# Mutations in a minibinder against a Spo0A C-terminal domain-containing protein

## Starting design

The starting design was an 80-residue helical minibinder that lay against its target, a sporulation initiation factor Spo0A C-terminal domain-containing protein from Eubacteriales. All structures and binding outcomes described here were computed from models of the complex, and none was measured.

Target sequence: MSTVSNRAINDYLSEVGIYHSSRAYEFLLIGIRAILDGAVDRYRAGAIYDYVANQAGVKSDQVDRAIRQAIRKTASPISNKEFLIRAADELKFTADANAFLFAGPSESSG

Starting binder sequence: DILNFYIRFLERLYRRVKELIEENGGNEELTKEAEKLYKRTKILIHKYIEAGNYDGVRRVLEDFVFSLEKIIEKVRSQSS

Modelled complex:
């Protein structure tokens, strides 16, 4: 069960240079969420693209291409699969660390 | 830039720990410990990202979280 918010995913994407106005944004949000929720095998890029394509109503080729184009514009261009797995892992780690350290449902009271 | 993501994460945790210290009566020693840890960790994260060593980044982040947990334990146990 993932506790990572869509806001956290958006913040991650923004920091790497991918904004919600980008064509790939929706695909990345869906893909990262799917990995976090365990809805797809994170080690099978084709499975990720198929899932995202089904959710977004497009073809898997379009998902692959749009994500590749967006990642190519970032400061550290890596493979689509590596980007998605790293994003999910870092988002999970940072969310888990916050929960672990502060152990409370009122995290917004800060 | 992914460096900013990590720096913001470090800063967010550091700020929350400082707030916790102040909420529990303040403690200059623990505040200095947290600050030293935060500054050192930023340097290490910067170095590992520059080297492309993401296993090192993860290890440094884990060590940072663990060290903050120890500070938090001390804060929650202080009686004066």
């Amino acid at each position: 069960m993932s506790t990572v918010s869509n806001r956290a995913i958006n913040d991650y994407l923004s920091e790497v240079g991918i904004y919600h106005s980008s064509r790939a944004y929706e695909f990345l949000l869906i893909g990262i969420r799917a990995i976090l929720d365990g809805a797809v095998d994170r080690y099978r890029a084709g499975a990720i693209y198929d899932y995202v394509a089904n959710q977004a109503g497009v073809k898997s080729d379009q998902v692959d291409r749009a994500i590749r184009q967006a990642i190519r514009k970032t400061a550290s261009p890596i493979s689509n699969k590596e980007f998605l797995i790293r994003a999910a892992d870092e988002l999970k780690f940072t969310a888990d660390a916050n929960a672990f350290l502060f152990a409370g449902p009122s995290e917004s009271s800060g | 830039d992914i460096l900013n993501f990590y720096i913001r994460f470090l800063e967010r945790l550091y700020r929350r720990v400082k707030e916790l210290i102040e909420e529990n009566g303040g403690n200059e020693e623990l505040t200095k410990e947290a600050e030293k840890l935060y500054k050192r960790t930023k340097i290490l994260i910067h170095k590992y990202i520059e080297a492309g060593n993401y296993d090192g980044v993860r290890r440094v982040l884990e060590d940072f979280v663990f060290s903050l947990e120890k500070i938090i334990e001390k804060v929650r146990s202080q009686s004066s």

Binder helices 1 and 3 formed the interface. At the N-terminal end, binder D1, I2, F5 and R8 met the target patch around Y12 and E15. In the middle, binder Y6 and R58 engaged target E90, while binder F9, L61 and E62 packed on target F93. Farther along, binder L13, V17, V65, L68, E69 and I72 covered a hydrophobic stretch comprising target F100, L101 and F102.

## Design 1: E69D

E69D was predicted to make the binder hold the target more tightly. This helix 3 residue packed on target F100 both before and after the mutation. Aspartate keeps the charge of glutamate on a shorter side chain, but the unchanged contact did not explain the gain. E69D was carried forward.

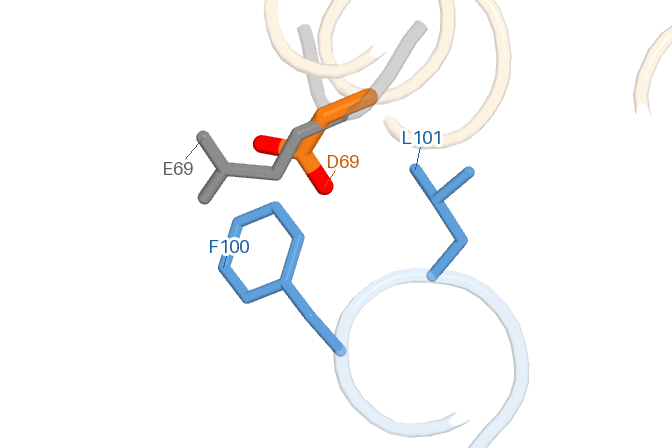
E69D beside target F100 and L101, with the old side chain in gray, the new one in orange and target residues in blue. Here and below, any dashes link polar atoms that lie close in one sampled model; only those that persist from model to model count as bonds in the text.

## Design 2: L61Q

Against the best design so far, L61Q gave a poorer predicted binder. Glutamine still packed on target F93 from helix 3, while binder F5 traded its contact with target T94 for one with E90. A polar amide may have been a less suitable partner than leucine for the aromatic ring in this setting. Leucine was retained.

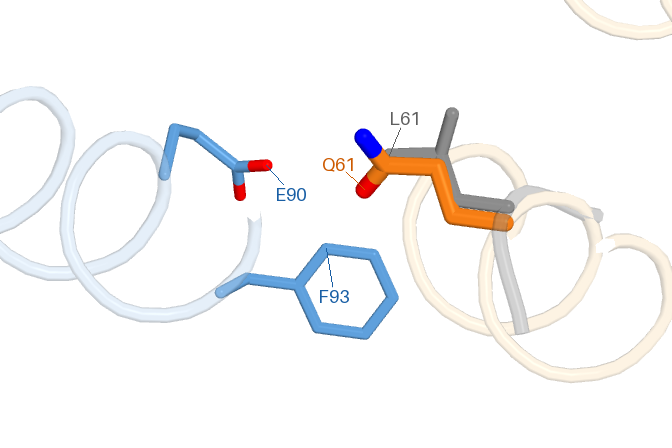
L61Q with target E90 and F93.

## Design 3: R8I/F9M/R16H/V17N

For R8I/F9M/R16H/V17N, predicted binding fell sharply, and the binder could not be placed reliably. All four positions lay on helix 1. R8 had formed a salt bridge with target E15, F9 had packed on target F93, T94 and A97, R16 had hydrogen-bonded to target N98, and V17 had packed on target F102. Isoleucine cannot form a salt bridge and asparagine is more polar than valine, but the loss could not be assigned to any one mutation. The set was discarded.

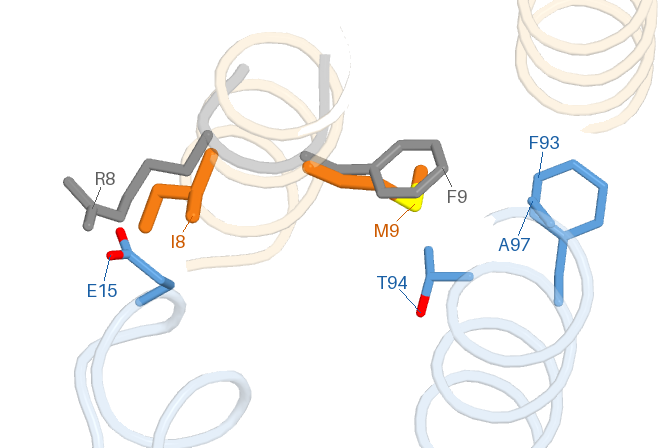
F9M and R8I laid onto the earlier pose, with target E15, F93, T94 and A97.

## Design 4: D1S/F5Y/Y54R

With D1S/F5Y/Y54R, the binder was expected to bind more tightly. S1 kept the backbone-to-backbone hydrogen bond with target E15, added another hydrogen bond to that residue and removed a negative charge from its vicinity. Y5 still packed on target Y12, E15 and T94, and although it lost L91, its new hydroxyl allowed a hydrogen bond to T94. Binder I2 lost contact with target V16.

On helix 3, R54 packed on target R86 as tyrosine had, but brought two positive charges together. The new hydrogen bonds may have outweighed that repulsion, although the mutations were not tested separately. All three joined E69D in the best design so far.

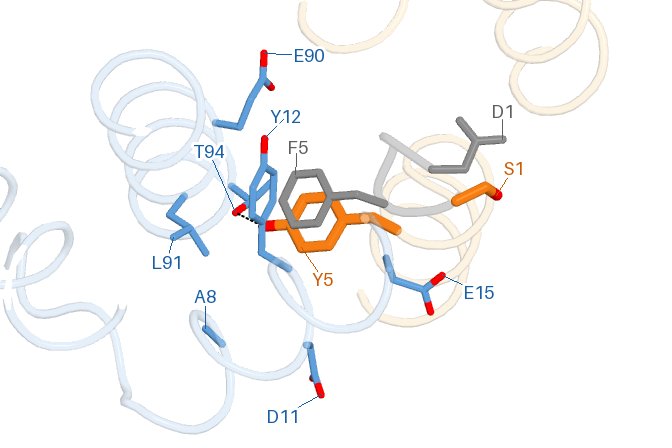
F5Y and D1S with nearby target residues, including Y12, E15, L91 and T94.

## Design 5: R16M/R54M/E62N

R16M/R54M/E62N left a far poorer predicted binder with no dependable pose. Methionine could not reproduce the hydrogen bond from binder R16 to target N98, and asparagine shortened the side chain with which binder E62 had packed on target F93. R54M removed the like-charge pairing with target R86, but any benefit was not apparent. The cause remained unresolved, and none of the mutations was kept.

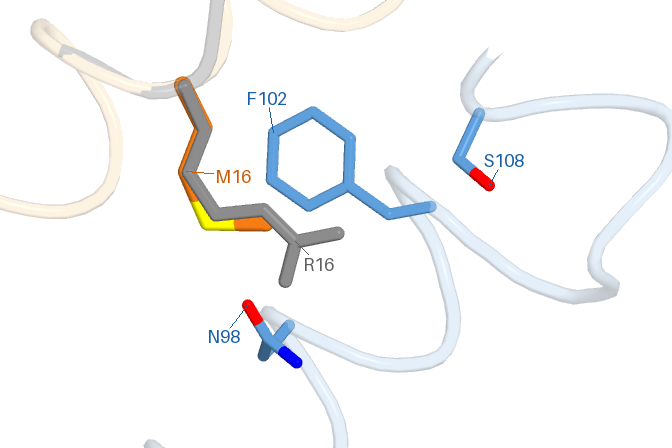
R16M laid onto the earlier pose, with target N98, F102 and S108.

## Design 6: D69K

Predicted binding went down with D69K. Lysine reversed the charge and still packed on target F100, but the binder shifted. Binder V65 left target F100 and L101 for F93, and binder V17 lost target F102, while binder R16 gained packing and a hydrogen bond to the backbone of target L101. The loosened cover over the hydrophobic stretch plausibly accounted for the decline in this background. D69 stayed in place.

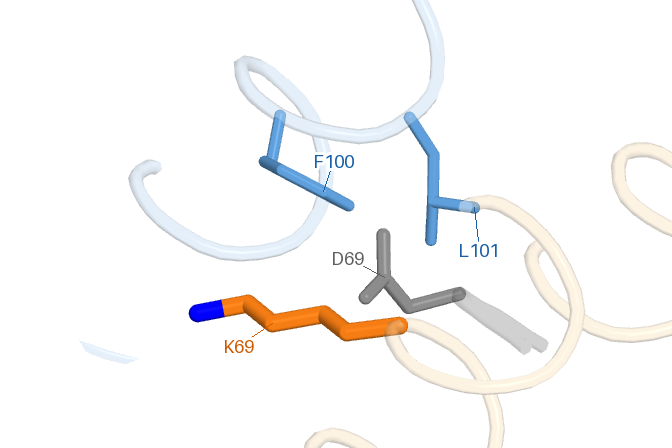
D69K with target F100 and L101.

## Design 7: S1I/N4G/F9P/R54Q

The S1I/N4G/F9P/R54Q binder was predicted to bind much more loosely. I1 and Q54 made no stable contact with the target, position 4 remained marginal, and P9 reached only target F93. The pose moved: binder I2 and Y5 left target Y12, and Y5 exchanged target E15 for R86. A new salt bridge from binder R12 to target E15 did not compensate. Proline and glycine both tend to destabilize helices, so distortion of helix 1 was a plausible cause. The set was dropped.

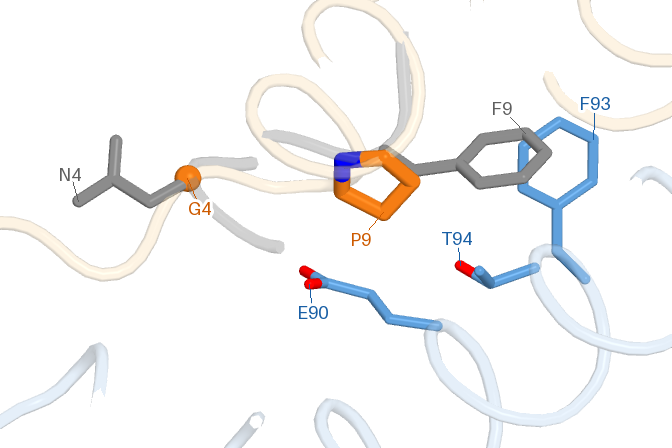
F9P and N4G, with the old binder laid onto the new pose, near target E90, F93 and T94.

## Design 8: F9L

F9L alone produced a far poorer predicted binder than the best design so far. Phenylalanine had spanned target F93, T94 and A97, whereas leucine reached only T94. Packing was also lost between binder Y5 and target T94, binder V65 and target A97, and binder I72 and target F102. In this background, the smaller side chain apparently left the center of the interface underfilled. F9 was retained.

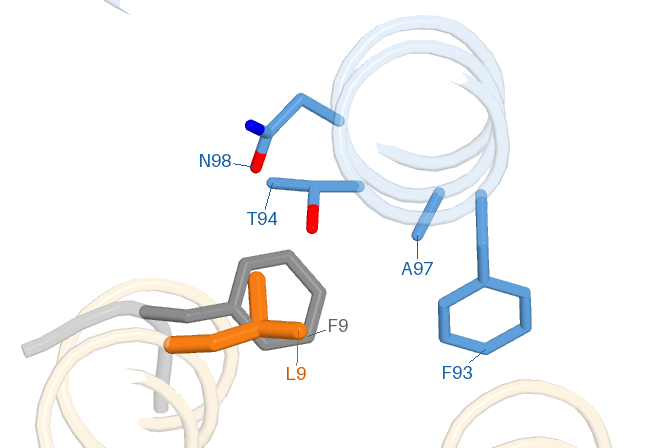
F9L with target F93, T94, A97 and N98.

## Design 9: L61Q

When L61Q was made in design 4, predicted binding dropped steeply. Leucine had packed on target F93, but the glutamine variant gave no reliable pose from which to read new contacts. The direction matched design 2, again suggesting that these backgrounds relied on a nonpolar side chain there. The mutation was not adopted.

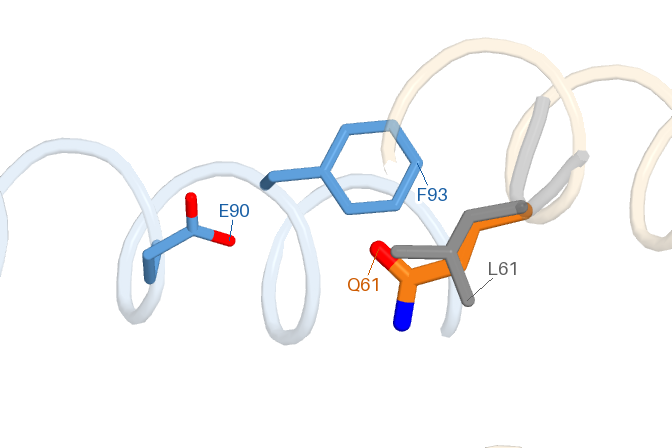
L61Q laid onto the earlier pose, with target E90 and F93.

## Design 10: F9Y/R16M/E23R/I72Y

Modeling of F9Y/R16M/E23R/I72Y indicated much looser binding and yielded no trustworthy placement. F9Y added a hydroxyl to the ring that had lain on target F93, T94 and A97, and I72Y put a bulky ring where isoleucine had fitted against target L101 and F102. R16M removed the group that hydrogen-bonded to target N98, while binder E23 had made no lasting contact. Crowding was possible but unproven, and design 4 remained the best so far.

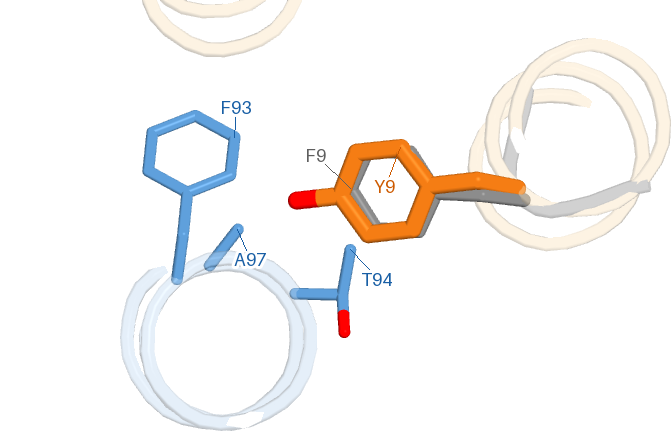
F9Y laid onto the earlier pose, with target F93, T94 and A97.

## Design 11: F9L/R16G/G56K/D69K

Relative to the best design so far, F9L/R16G/G56K/D69K gave a better predicted binder. L9 now packed on both target F93 and T94, though not A97. K69 packed on target F100 and L101 and hydrogen-bonded to the F100 backbone, a role suited to its long chain and terminal amine. G16 gave up the hydrogen bond to target N98 and only grazed F102, and binder Y5 lost its packing on target T94. Position 56 remained outside the interface.

F9L and D69K had each been unfavorable alone, so their effects depended on context. Removing the bulky R16 may have let the helices settle differently, and replacing G56 may have stiffened helix 3, but neither effect was isolated. All four mutations were carried forward.

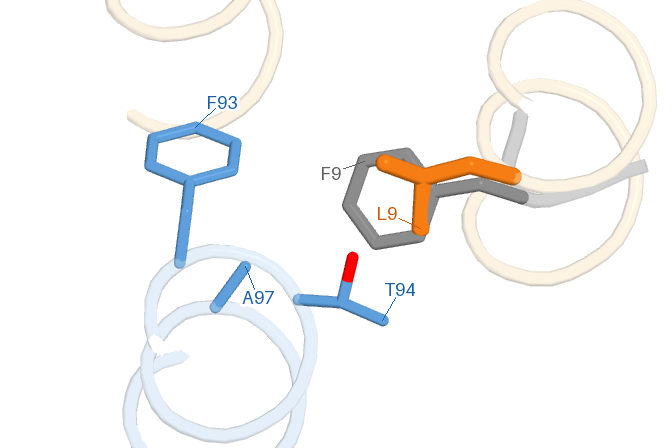
F9L with target F93, T94 and A97.

## Design 12: N4G/R8K/L61Q

Predicted binding was essentially flat for N4G/R8K/L61Q. K8 preserved the packing and salt bridge with target E15, consistent with either basic side chain serving there, and G4 only brushed E15, as asparagine had. Q61 stayed on target F93, while binder V65 gained contact with that ring and binder F66 with target F100. With no clear advantage, the set was not kept.

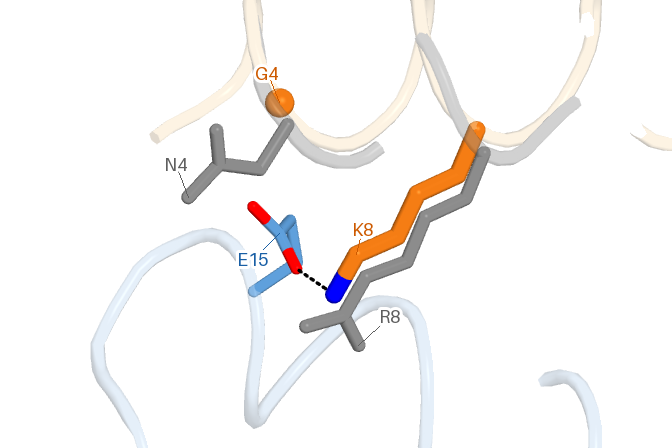
R8K and N4G with target E15.

## Design 13: R8N/R12E/R58Y

R8N/R12E/R58Y was expected to bind far more loosely, and its pose was uncertain. The mutations removed the side chains that formed salt bridges from binder R8 to target E15 and from binder R58 to target E90. They also reversed the charge of binder R12, which had lightly touched target T94. Losing this much positive charge opposite an acidic surface was a likely explanation, though individual contributions were unknown. Design 11 remained the best so far.

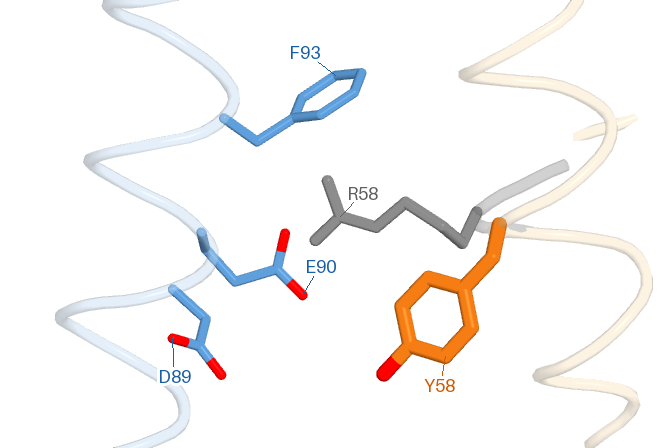
R58Y laid onto the earlier pose, with target D89, E90 and F93.

## Design 14: Y6D/L13V/V17S/I72V

Y6D/L13V/V17S/I72V made the binder much poorer in the prediction. D6 replaced a hydrogen bond and packing on target E90 with a like-charge approach. V13 still packed on target L101, but S17 scarcely reached F102, and V72 lost F102 and only skimmed L101. Binder R54 gained a salt bridge with target E90, and binder R76 a hydrogen bond to the target F102 backbone. These probably could not offset the repulsion and thinner hydrophobic packing. The set was discarded.

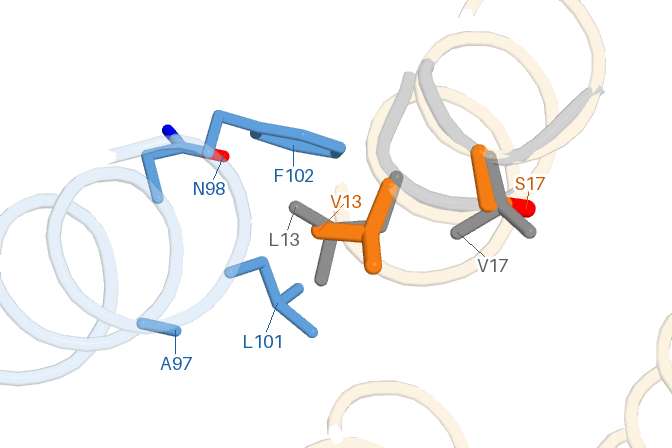
L13V and V17S with target A97, N98, L101 and F102.

## Design 15: L61Q

Made alone in design 11, L61Q left predicted binding about level. Glutamine packed on target F93 as leucine had. This agreed with design 12 but differed from designs 2 and 9, suggesting that the need for leucine depended on the surrounding sequence. The contacts did not reveal why. L61 was retained.

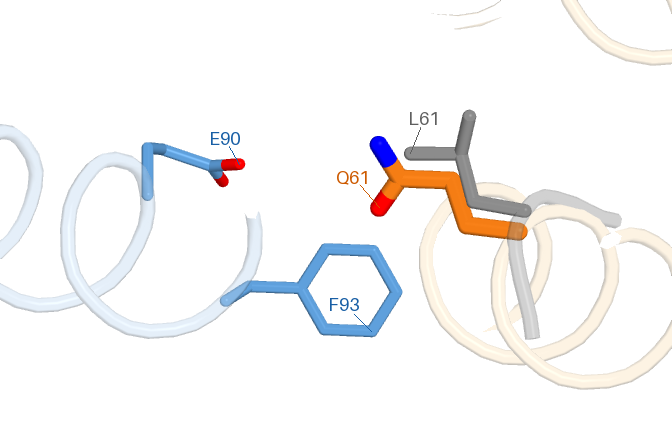
L61Q with target E90 and F93.

## Design 16: R8K/L68P/S80M

With R8K/L68P/S80M, the binder was predicted to hold the target far more loosely, and no convincing pose emerged. Lysine had maintained the salt bridge to target E15 in design 12, and binder S80 had made no stable contact. Suspicion therefore fell on L68P, which replaced a leucine packed on target L101 with a residue liable to kink helix 3. The mutations were not kept.

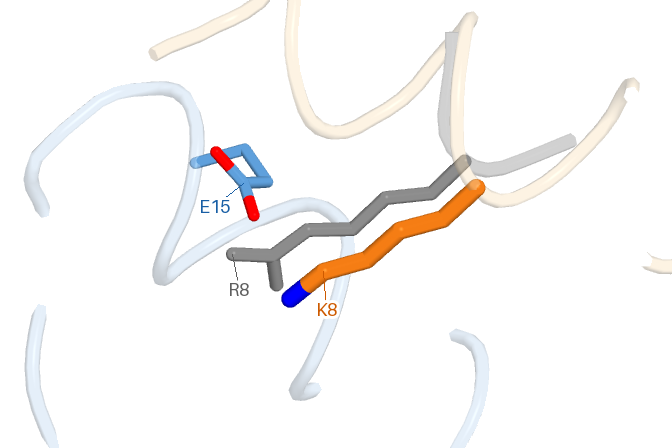
R8K shown with target E15.

## Final design

Design 11 was the best overall, with a confidently modeled interface and far better predicted binding than the starting design. Its net mutations were D1S/F5Y/F9L/R16G/Y54R/G56K/E69K.

Final binder sequence: SILNYYIRLLERLYRGVKELIEENGGNEELTKEAEKLYKRTKILIHKYIEAGNRDKVRRVLEDFVFSLKKIIEKVRSQSS

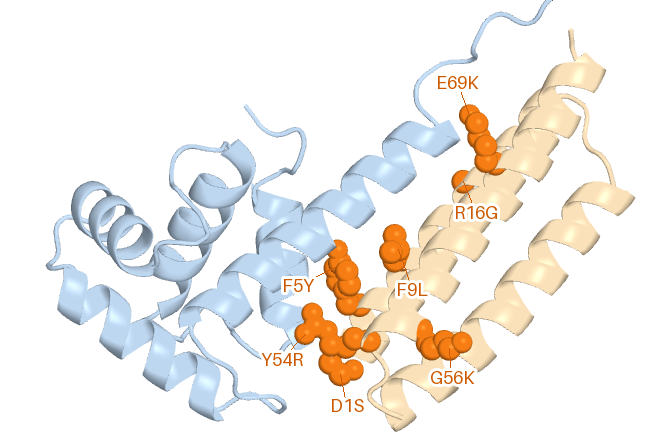
The final complex, with the target in pale blue, the binder in pale orange and side chains that differ from the start as orange spheres.

## What the target favored

The predictions favored hydrophobic coverage of target F93 through F102 by two intact helices. Binder L9 and L61 met target F93, while binder L13, V17, V65, L68 and I72 covered target F100, L101 and F102. In the final background, lysine at binder position 69 added a hydrogen bond to the target backbone, position 61 tolerated glutamine, and position 16 needed no side chain.

Around this core, the favored designs paired target E15 with arginine or lysine at binder position 8 and with the backbone of binder S1. They paired target E90 with binder Y6 and R58, and placed binder I2 and Y5 on target Y12, with Y5 also hydrogen-bonded to target T94.

The predictions disfavored designs that put proline in an interface helix, placed an acid beside target E90, removed the salt bridges or shrank the side chains over target L101 and F102, although these changes were seen only in combinations. Leucine at position 9 and lysine at position 69 were favored only together and alongside R16G/G56K, so neither could be assumed to help another binder on its own.